The target is a phage integrase N-terminal SAM-like domain-containing protein from Moorellaceae.

Target sequence, possibly a single domain: MTGIERNLVIQFEKIAKHVRENSFQSRKRYRWIFIQFLKFVAITYRLQNIKNLAEKHVIAYVTKLIDENKAQSTILSHLSVIRFYFTKIGLPEIAPNQEIFTMSKTLTKK

Starting nanobody, numbered sequentially rather than by an antibody scheme: DVQLQESGGGLVQAGGSLRLSCAASGSTSDFKIRGWWRQAPGKEREFVARIAPGRPPRLADSVKGRFTISIDSAENTLALQMNRLKPEDTAVYYCFAFRFNFYWGQGTQVTVSS

Every structure and binding outcome here is computed, and none is measured.

What does p.Phe98Leu do to the binder's CDR3, where Phe98 rests on target Ile59, Val62 and Leu79? The mutant is predicted to bind more weakly than the starting design. Leucine reaches only Val62, the pose shifts, and binder Arg99 loses its salt bridge to target Glu55. The smaller side chain probably cannot span this hydrophobic patch.

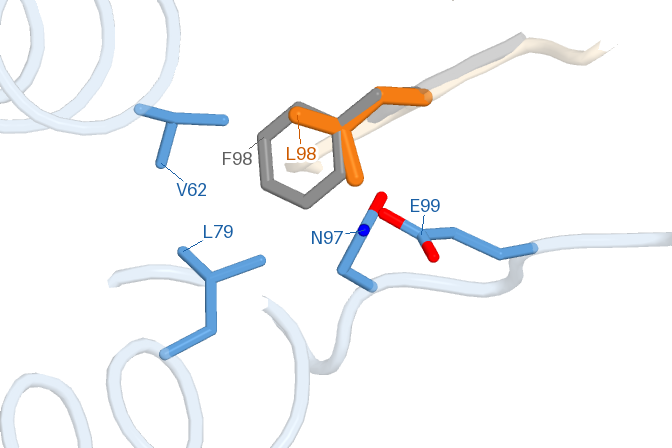
The p.Phe98Leu site near target Val62 and Leu79, with the old binder overlaid on the new pose; in close-ups, old side chains are gray, new ones orange and target residues blue. Each close-up shows one of several predicted models, with close polar atoms joined by dashes; the text goes by what most predictions agree on, which may be fewer bonds.

What follows from p.Asp30Glu, at a CDR1 position without steady contact, together with p.Pro53Leu, at a CDR2 proline touching target Ile59? The mutant ranks about the same. The pose moves and neither new residue holds a contact, suggesting that the proline's touch is dispensable.

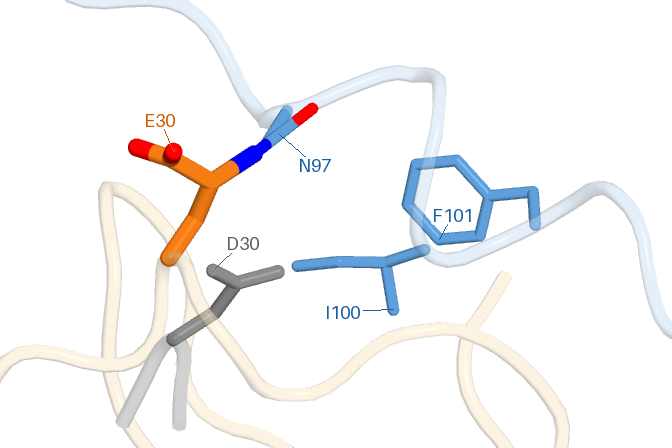
The p.Asp30Glu site with target Asn97, Ile100 and Phe101.

How does p.Lys32Phe fare in CDR1, where the lysine lies against target Ile59? It is inferior by the score. The ring touches target Glu55 and Ile59, but in the shifted pose binder Pro53 and Phe98 both leave Ile59. A rigid ring may displace neighbors that a flexible lysine accommodates.

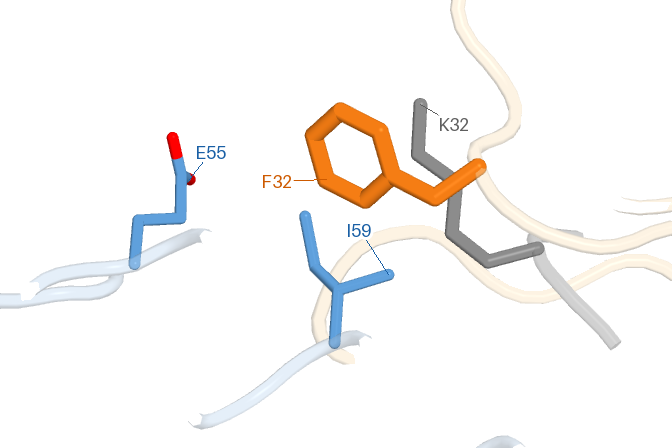
The p.Lys32Phe site with target Glu55 and Ile59.

What happens when p.Ile33Gln and p.Phe96Trp come together? In CDR1, Ile33 nestles among target Ile59, Val62, Thr63 and Ile66, while CDR3's Phe96 also meets Ile66. The mutant ranks far worse, and no reliable pose emerges. A polar amide on a greasy surface or an oversized ring could be responsible, but the pair does not separate them.

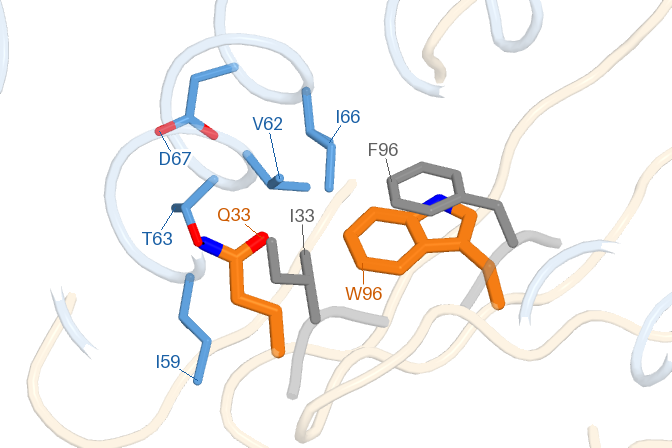
The p.Ile33Gln and p.Phe96Trp sites with target Ile59, Val62, Thr63, Ile66 and Asp67.

How does p.Lys32Tyr change the binder's contact with target Ile59? Binding is predicted to be weaker. Tyrosine keeps that contact and hydrogen-bonds to target Glu55, yet the pose moves, binder Phe98 leaves Ile59 and Arg99 loses its salt bridge. As with phenylalanine, the ring seems to cost more than it adds.

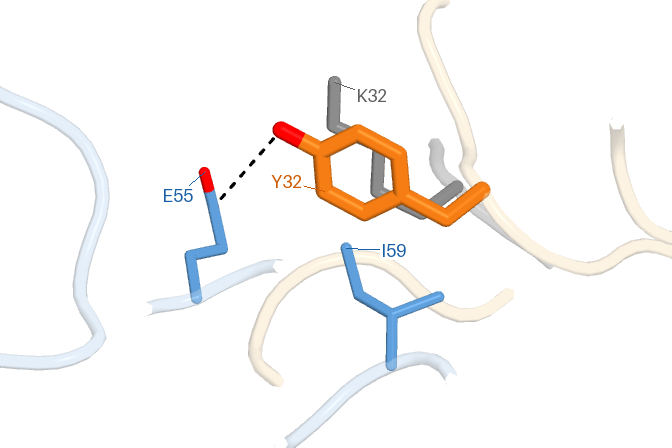
The p.Lys32Tyr site with target Glu55 and Ile59.

What comes of p.Asn101His, at a CDR3 asparagine that hydrogen-bonds to target Arg83? The ranking is essentially unchanged, so the starting design remains the running best. Histidine rests on target Pro96 instead, perhaps offsetting the lost bond.

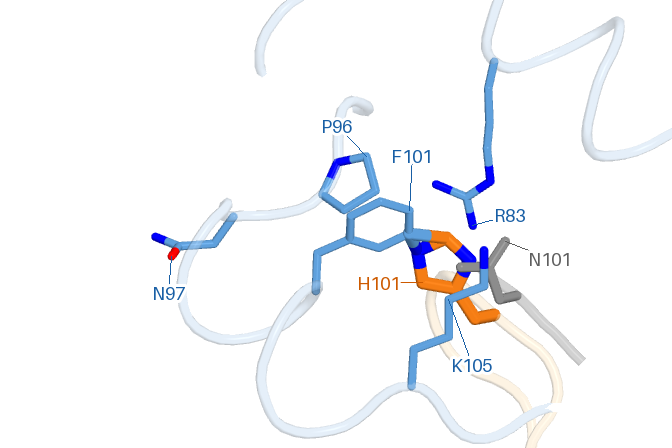
The p.Asn101His site with target Arg83, Pro96 and Asn97.

What does p.Arg50Tyr do in CDR2, where arginine lies on target Thr63 and forms a salt bridge with Asp67? The mutant ranks worse. Tyrosine touches Thr63, Ile66 and Asp67 and hydrogen-bonds to the aspartate, but the pose shifts and binder Ile33 comes off Ile66. A neutral hydroxyl is probably a poor substitute for the charge pair.

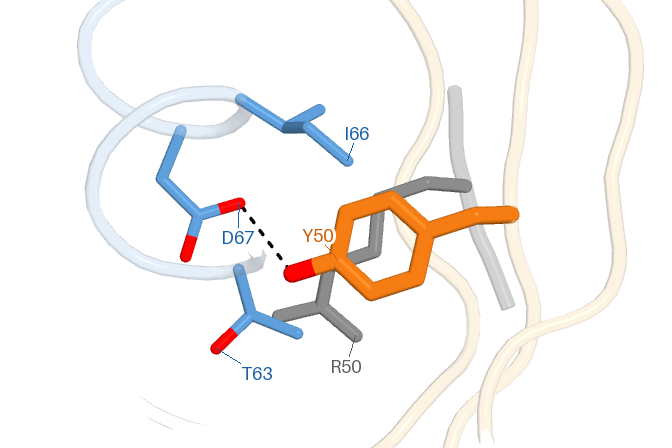
The p.Arg50Tyr site with target Thr63, Ile66 and Asp67.

How does CDR3 respond to p.Phe98Ser, at the ring covering target Ile59, Val62 and Leu79, plus p.Tyr103Phe, at a residue without steady contact? The mutant is far inferior by the score and cannot be placed with confidence. Given the leucine result, the small polar serine is the likelier cause, though it is not tested alone.

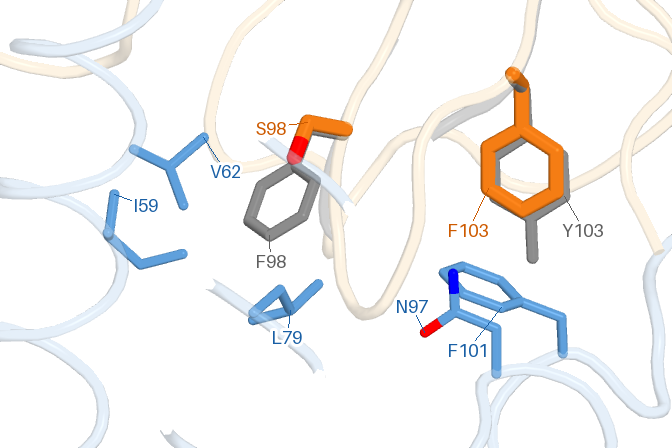
The p.Phe98Ser and p.Tyr103Phe mutant overlaid on the earlier pose, with target Ile59, Val62, Leu79, Asn97 and Phe101.

What about p.Ala52His with p.Asn101Ala, changing a CDR2 contact to target Thr63 and the CDR3 hydrogen bond to target Arg83? The pair is predicted to bind more weakly. Histidine reaches Ile59 as well as Thr63, while alanine only grazes target Asn97 and Gln98. The pose shifts, and binder Phe100 loses its backbone bond to Arg83. Either added bulk or lost bonding could explain the decline.

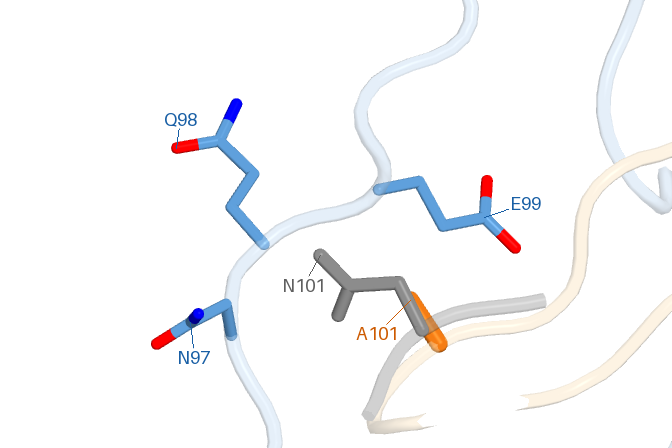
The p.Asn101Ala site with target Asn97, Gln98 and Glu99, the old binder overlaid on the new pose.

What results in CDR2 from p.Arg55Tyr, at an arginine touching target Thr63, and p.Pro56Ser, at a proline without steady contact? The mutant ranks worse. Tyrosine keeps Thr63 and serine finds no partner, but the binder moves, and its Ala52, Pro53 and Phe98 lose contacts. The new ring or the missing proline may reshape the loop.

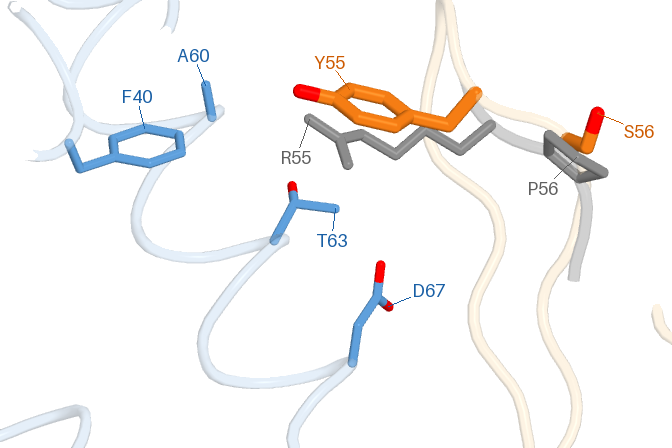
The p.Arg55Tyr and p.Pro56Ser sites with target Ala60, Thr63 and Asp67.

How does p.Phe100Gln fare in CDR3, where the ring meets target Glu55 and Ile94 and the backbone bonds to target Arg83? By the score it is inferior. Glutamine merely brushes Glu55, binder Phe98 leaves target Val62, and the Arg99 salt bridge disappears. The ring probably helps seat the surrounding loop.

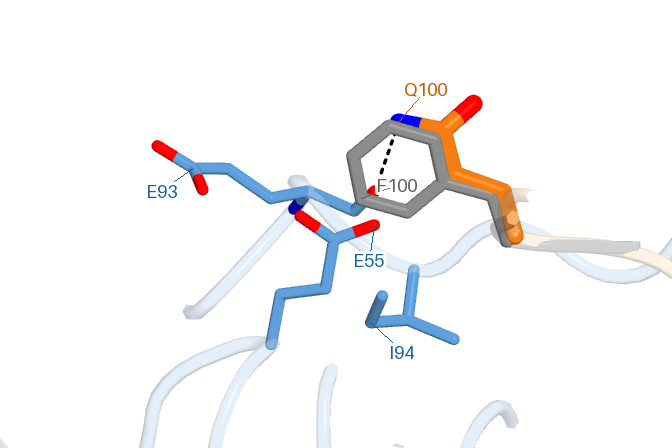
The p.Phe100Gln site with target Glu55, Glu93 and Ile94, the old binder overlaid on the new pose.

What if p.Phe96Pro and p.Arg99Tyr replace CDR3's contact with target Ile66 and its salt bridge to target Glu55? The mutant ranks about level with the running best. Proline holds no contact, while tyrosine settles on target Pro96 and Ile100. In the shifted pose, binder Trp37 moves from target Gln72 to Ile66, and binder Phe100 reaches target Ile59. This repacking may compensate for the losses.

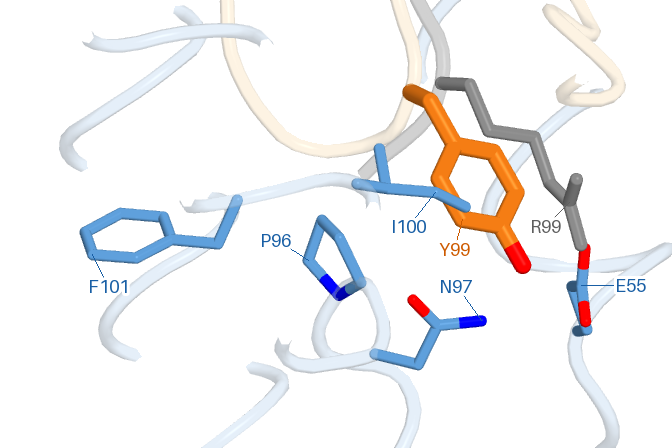
The p.Arg99Tyr site with target Glu55, Pro96 and Ile100.

What does p.Arg50Asn do at the binder arginine that touches target Thr63 and pairs with Asp67? The mutant ranks far worse, with no trustworthy pose. Asparagine is short and uncharged, so together with the tyrosine result this suggests a need for both reach and positive charge.

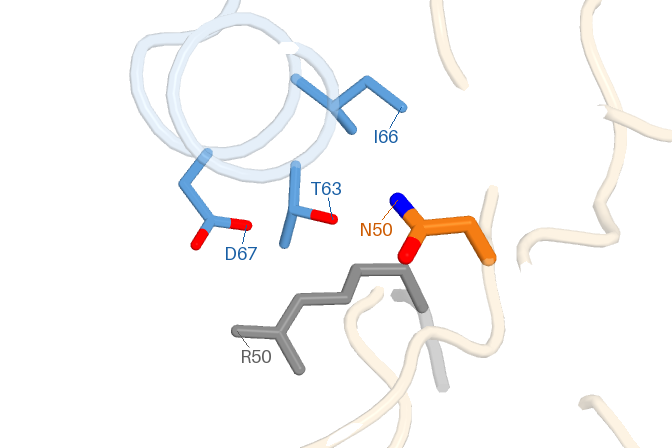
The p.Arg50Asn site with target Thr63, Ile66 and Asp67.

How do p.Pro53Asp and p.Phe100Tyr act together, at the binder's proline on target Ile59 and its ring on target Glu55 and Ile94? The mutant is predicted to bind more tightly and becomes the running best, carrying both substitutions forward. Aspartate has no steady contact. Tyrosine keeps the backbone bond to target Arg83 and lies on Ile94 and Ala95. As the pose shifts, binder Arg55 moves from target Thr63 to Ala60. Keeping a ring at binder position 100 plausibly preserves packing, but neither substitution can be credited alone.

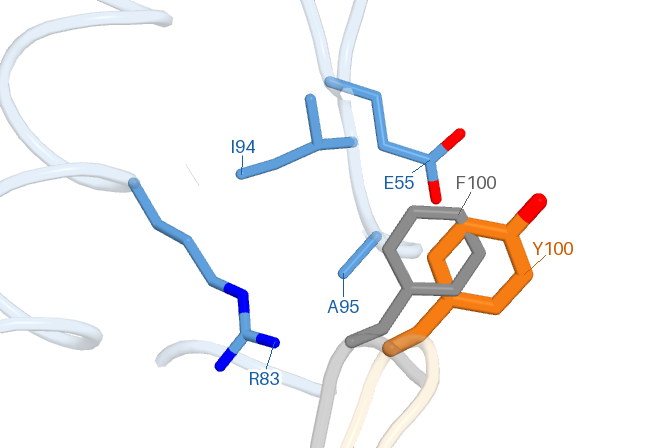
The p.Phe100Tyr site with target Glu55, Arg83, Ile94 and Ala95, the old binder overlaid on the new pose.

What does p.Pro57Thr do at a CDR2 position without steady contact? It ranks about the same as the running best and is not kept. Threonine also stays clear of the target. Binder Arg55 regains target Thr63 while binder Arg58 loses a salt bridge to target Asp67, changes that may cancel.

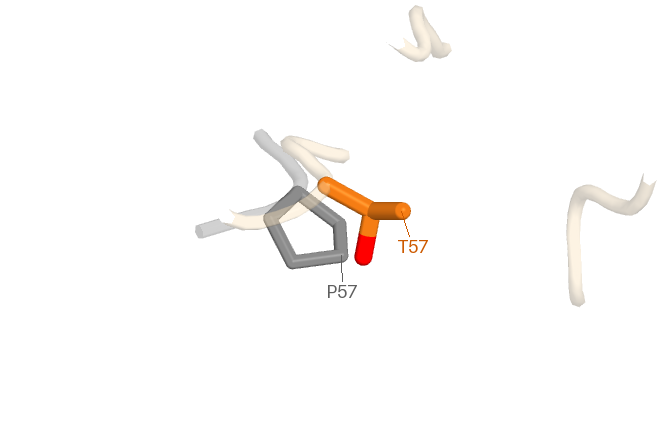
The p.Pro57Thr site, with no target residue near enough to draw.

How does p.Phe98Thr fare, with the binder's ring now resting on target Val62 and Leu79? It is far inferior by the score, and its placement is uncertain. Like serine, threonine is probably too small and polar to cover this patch.

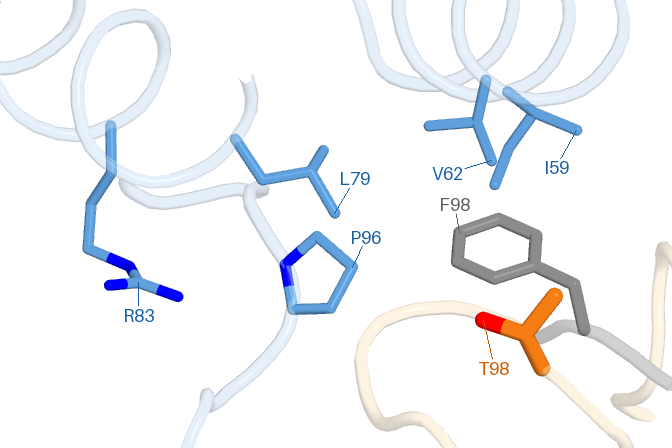
The p.Phe98Thr site with target Ile59, Val62 and Leu79.

What follows from p.Ile33Tyr, at the binder residue set among target Ile59, Val62, Thr63 and Ile66? The mutant ranks far worse and yields no dependable pose. A long ring with a polar tip likely fits poorly where a compact hydrocarbon sat.

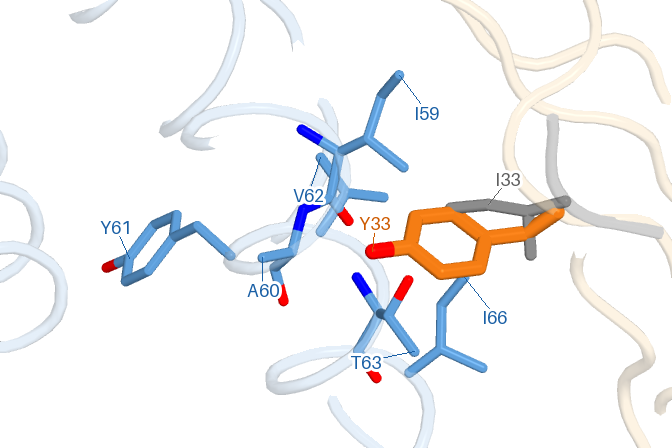
The p.Ile33Tyr mutant overlaid on the earlier pose, with target Ile59, Val62, Thr63 and Ile66.

What does p.Arg55Gly do in CDR2, where the arginine now touches target Ala60? The mutant is superior by the score and becomes the running best. Glycine makes no steady contact, while binder Tyr100 exchanges its backbone bond to target Arg83 for one with the backbone of target Asn97. A smaller, more flexible residue may let the binder settle, though the local contacts do not explain the gain.

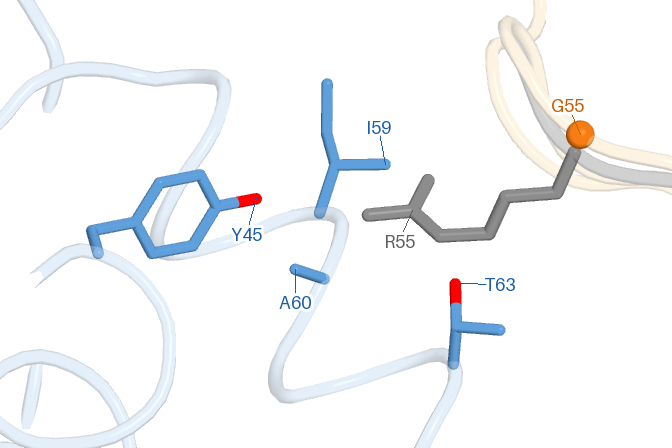
The p.Arg55Gly site with target Ile59, Ala60 and Thr63.

What comes of p.Ile33Thr with p.Phe102Ala, changing the binder's isoleucine on target Ile59, Val62, Thr63 and Ile66 and its CDR3 ring on target Ile66 and Leu76? The mutant ranks far worse, with no convincing pose. Both substitutions remove hydrophobic surface around Ile66, so either or both could be responsible.

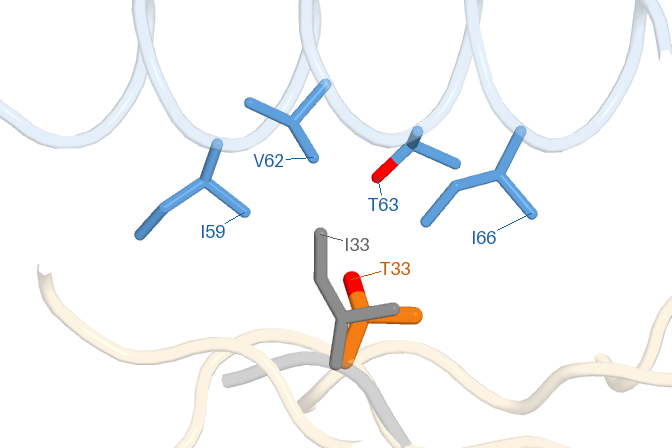
The p.Ile33Thr site overlaid on the earlier pose, with target Ile59, Val62, Thr63 and Ile66.

The overall best design carries p.Pro53Asp, p.Arg55Gly and p.Phe100Tyr. It ranks far better than the start, and its interface is predicted with confidence.

Final sequence: DVQLQESGGGLVQAGGSLRLSCAASGSTSDFKIRGWWRQAPGKEREFVARIADGGPPRLADSVKGRFTISIDSAENTLALQMNRLKPEDTAVYYCFAFRYNFYWGQGTQVTVSS

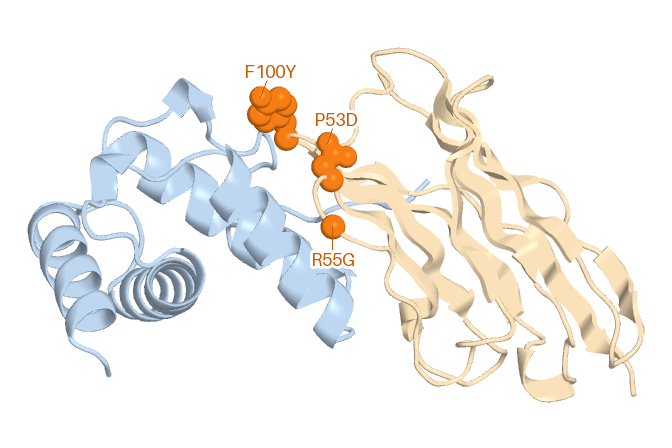
The final complex, with the target pale blue, the binder pale orange and the changed side chains as orange spheres.

The predictions favor a binder that covers the target's helical hydrophobic surface with well-fitted side chains: compact Ile33 against target Ile59, Val62, Thr63 and Ile66, and aromatic Phe98 against Val62 and Leu79. Binder Phe96, Phe102 and framework Trp104 extend that cover over target Ile66 and Leu76, and framework Trp37 and Phe47 meet target Gln72 and Asn69, although none of these is tested alone.

Around this core, the predictions favor a long, positive Arg50 opposite target Asp67, which binder Arg58 also engages. They favor a ring at binder position 100, where the final tyrosine hydrogen-bonds to target Glu55 and, through its backbone, to Asn97. Glycine suits binder position 55, and position 53 needs no contact. They disfavor rings at binder position 32, polar or bulky replacements at 33, smaller residues at 98, neutral ones at 50, and new contacts gained by unseating their neighbors.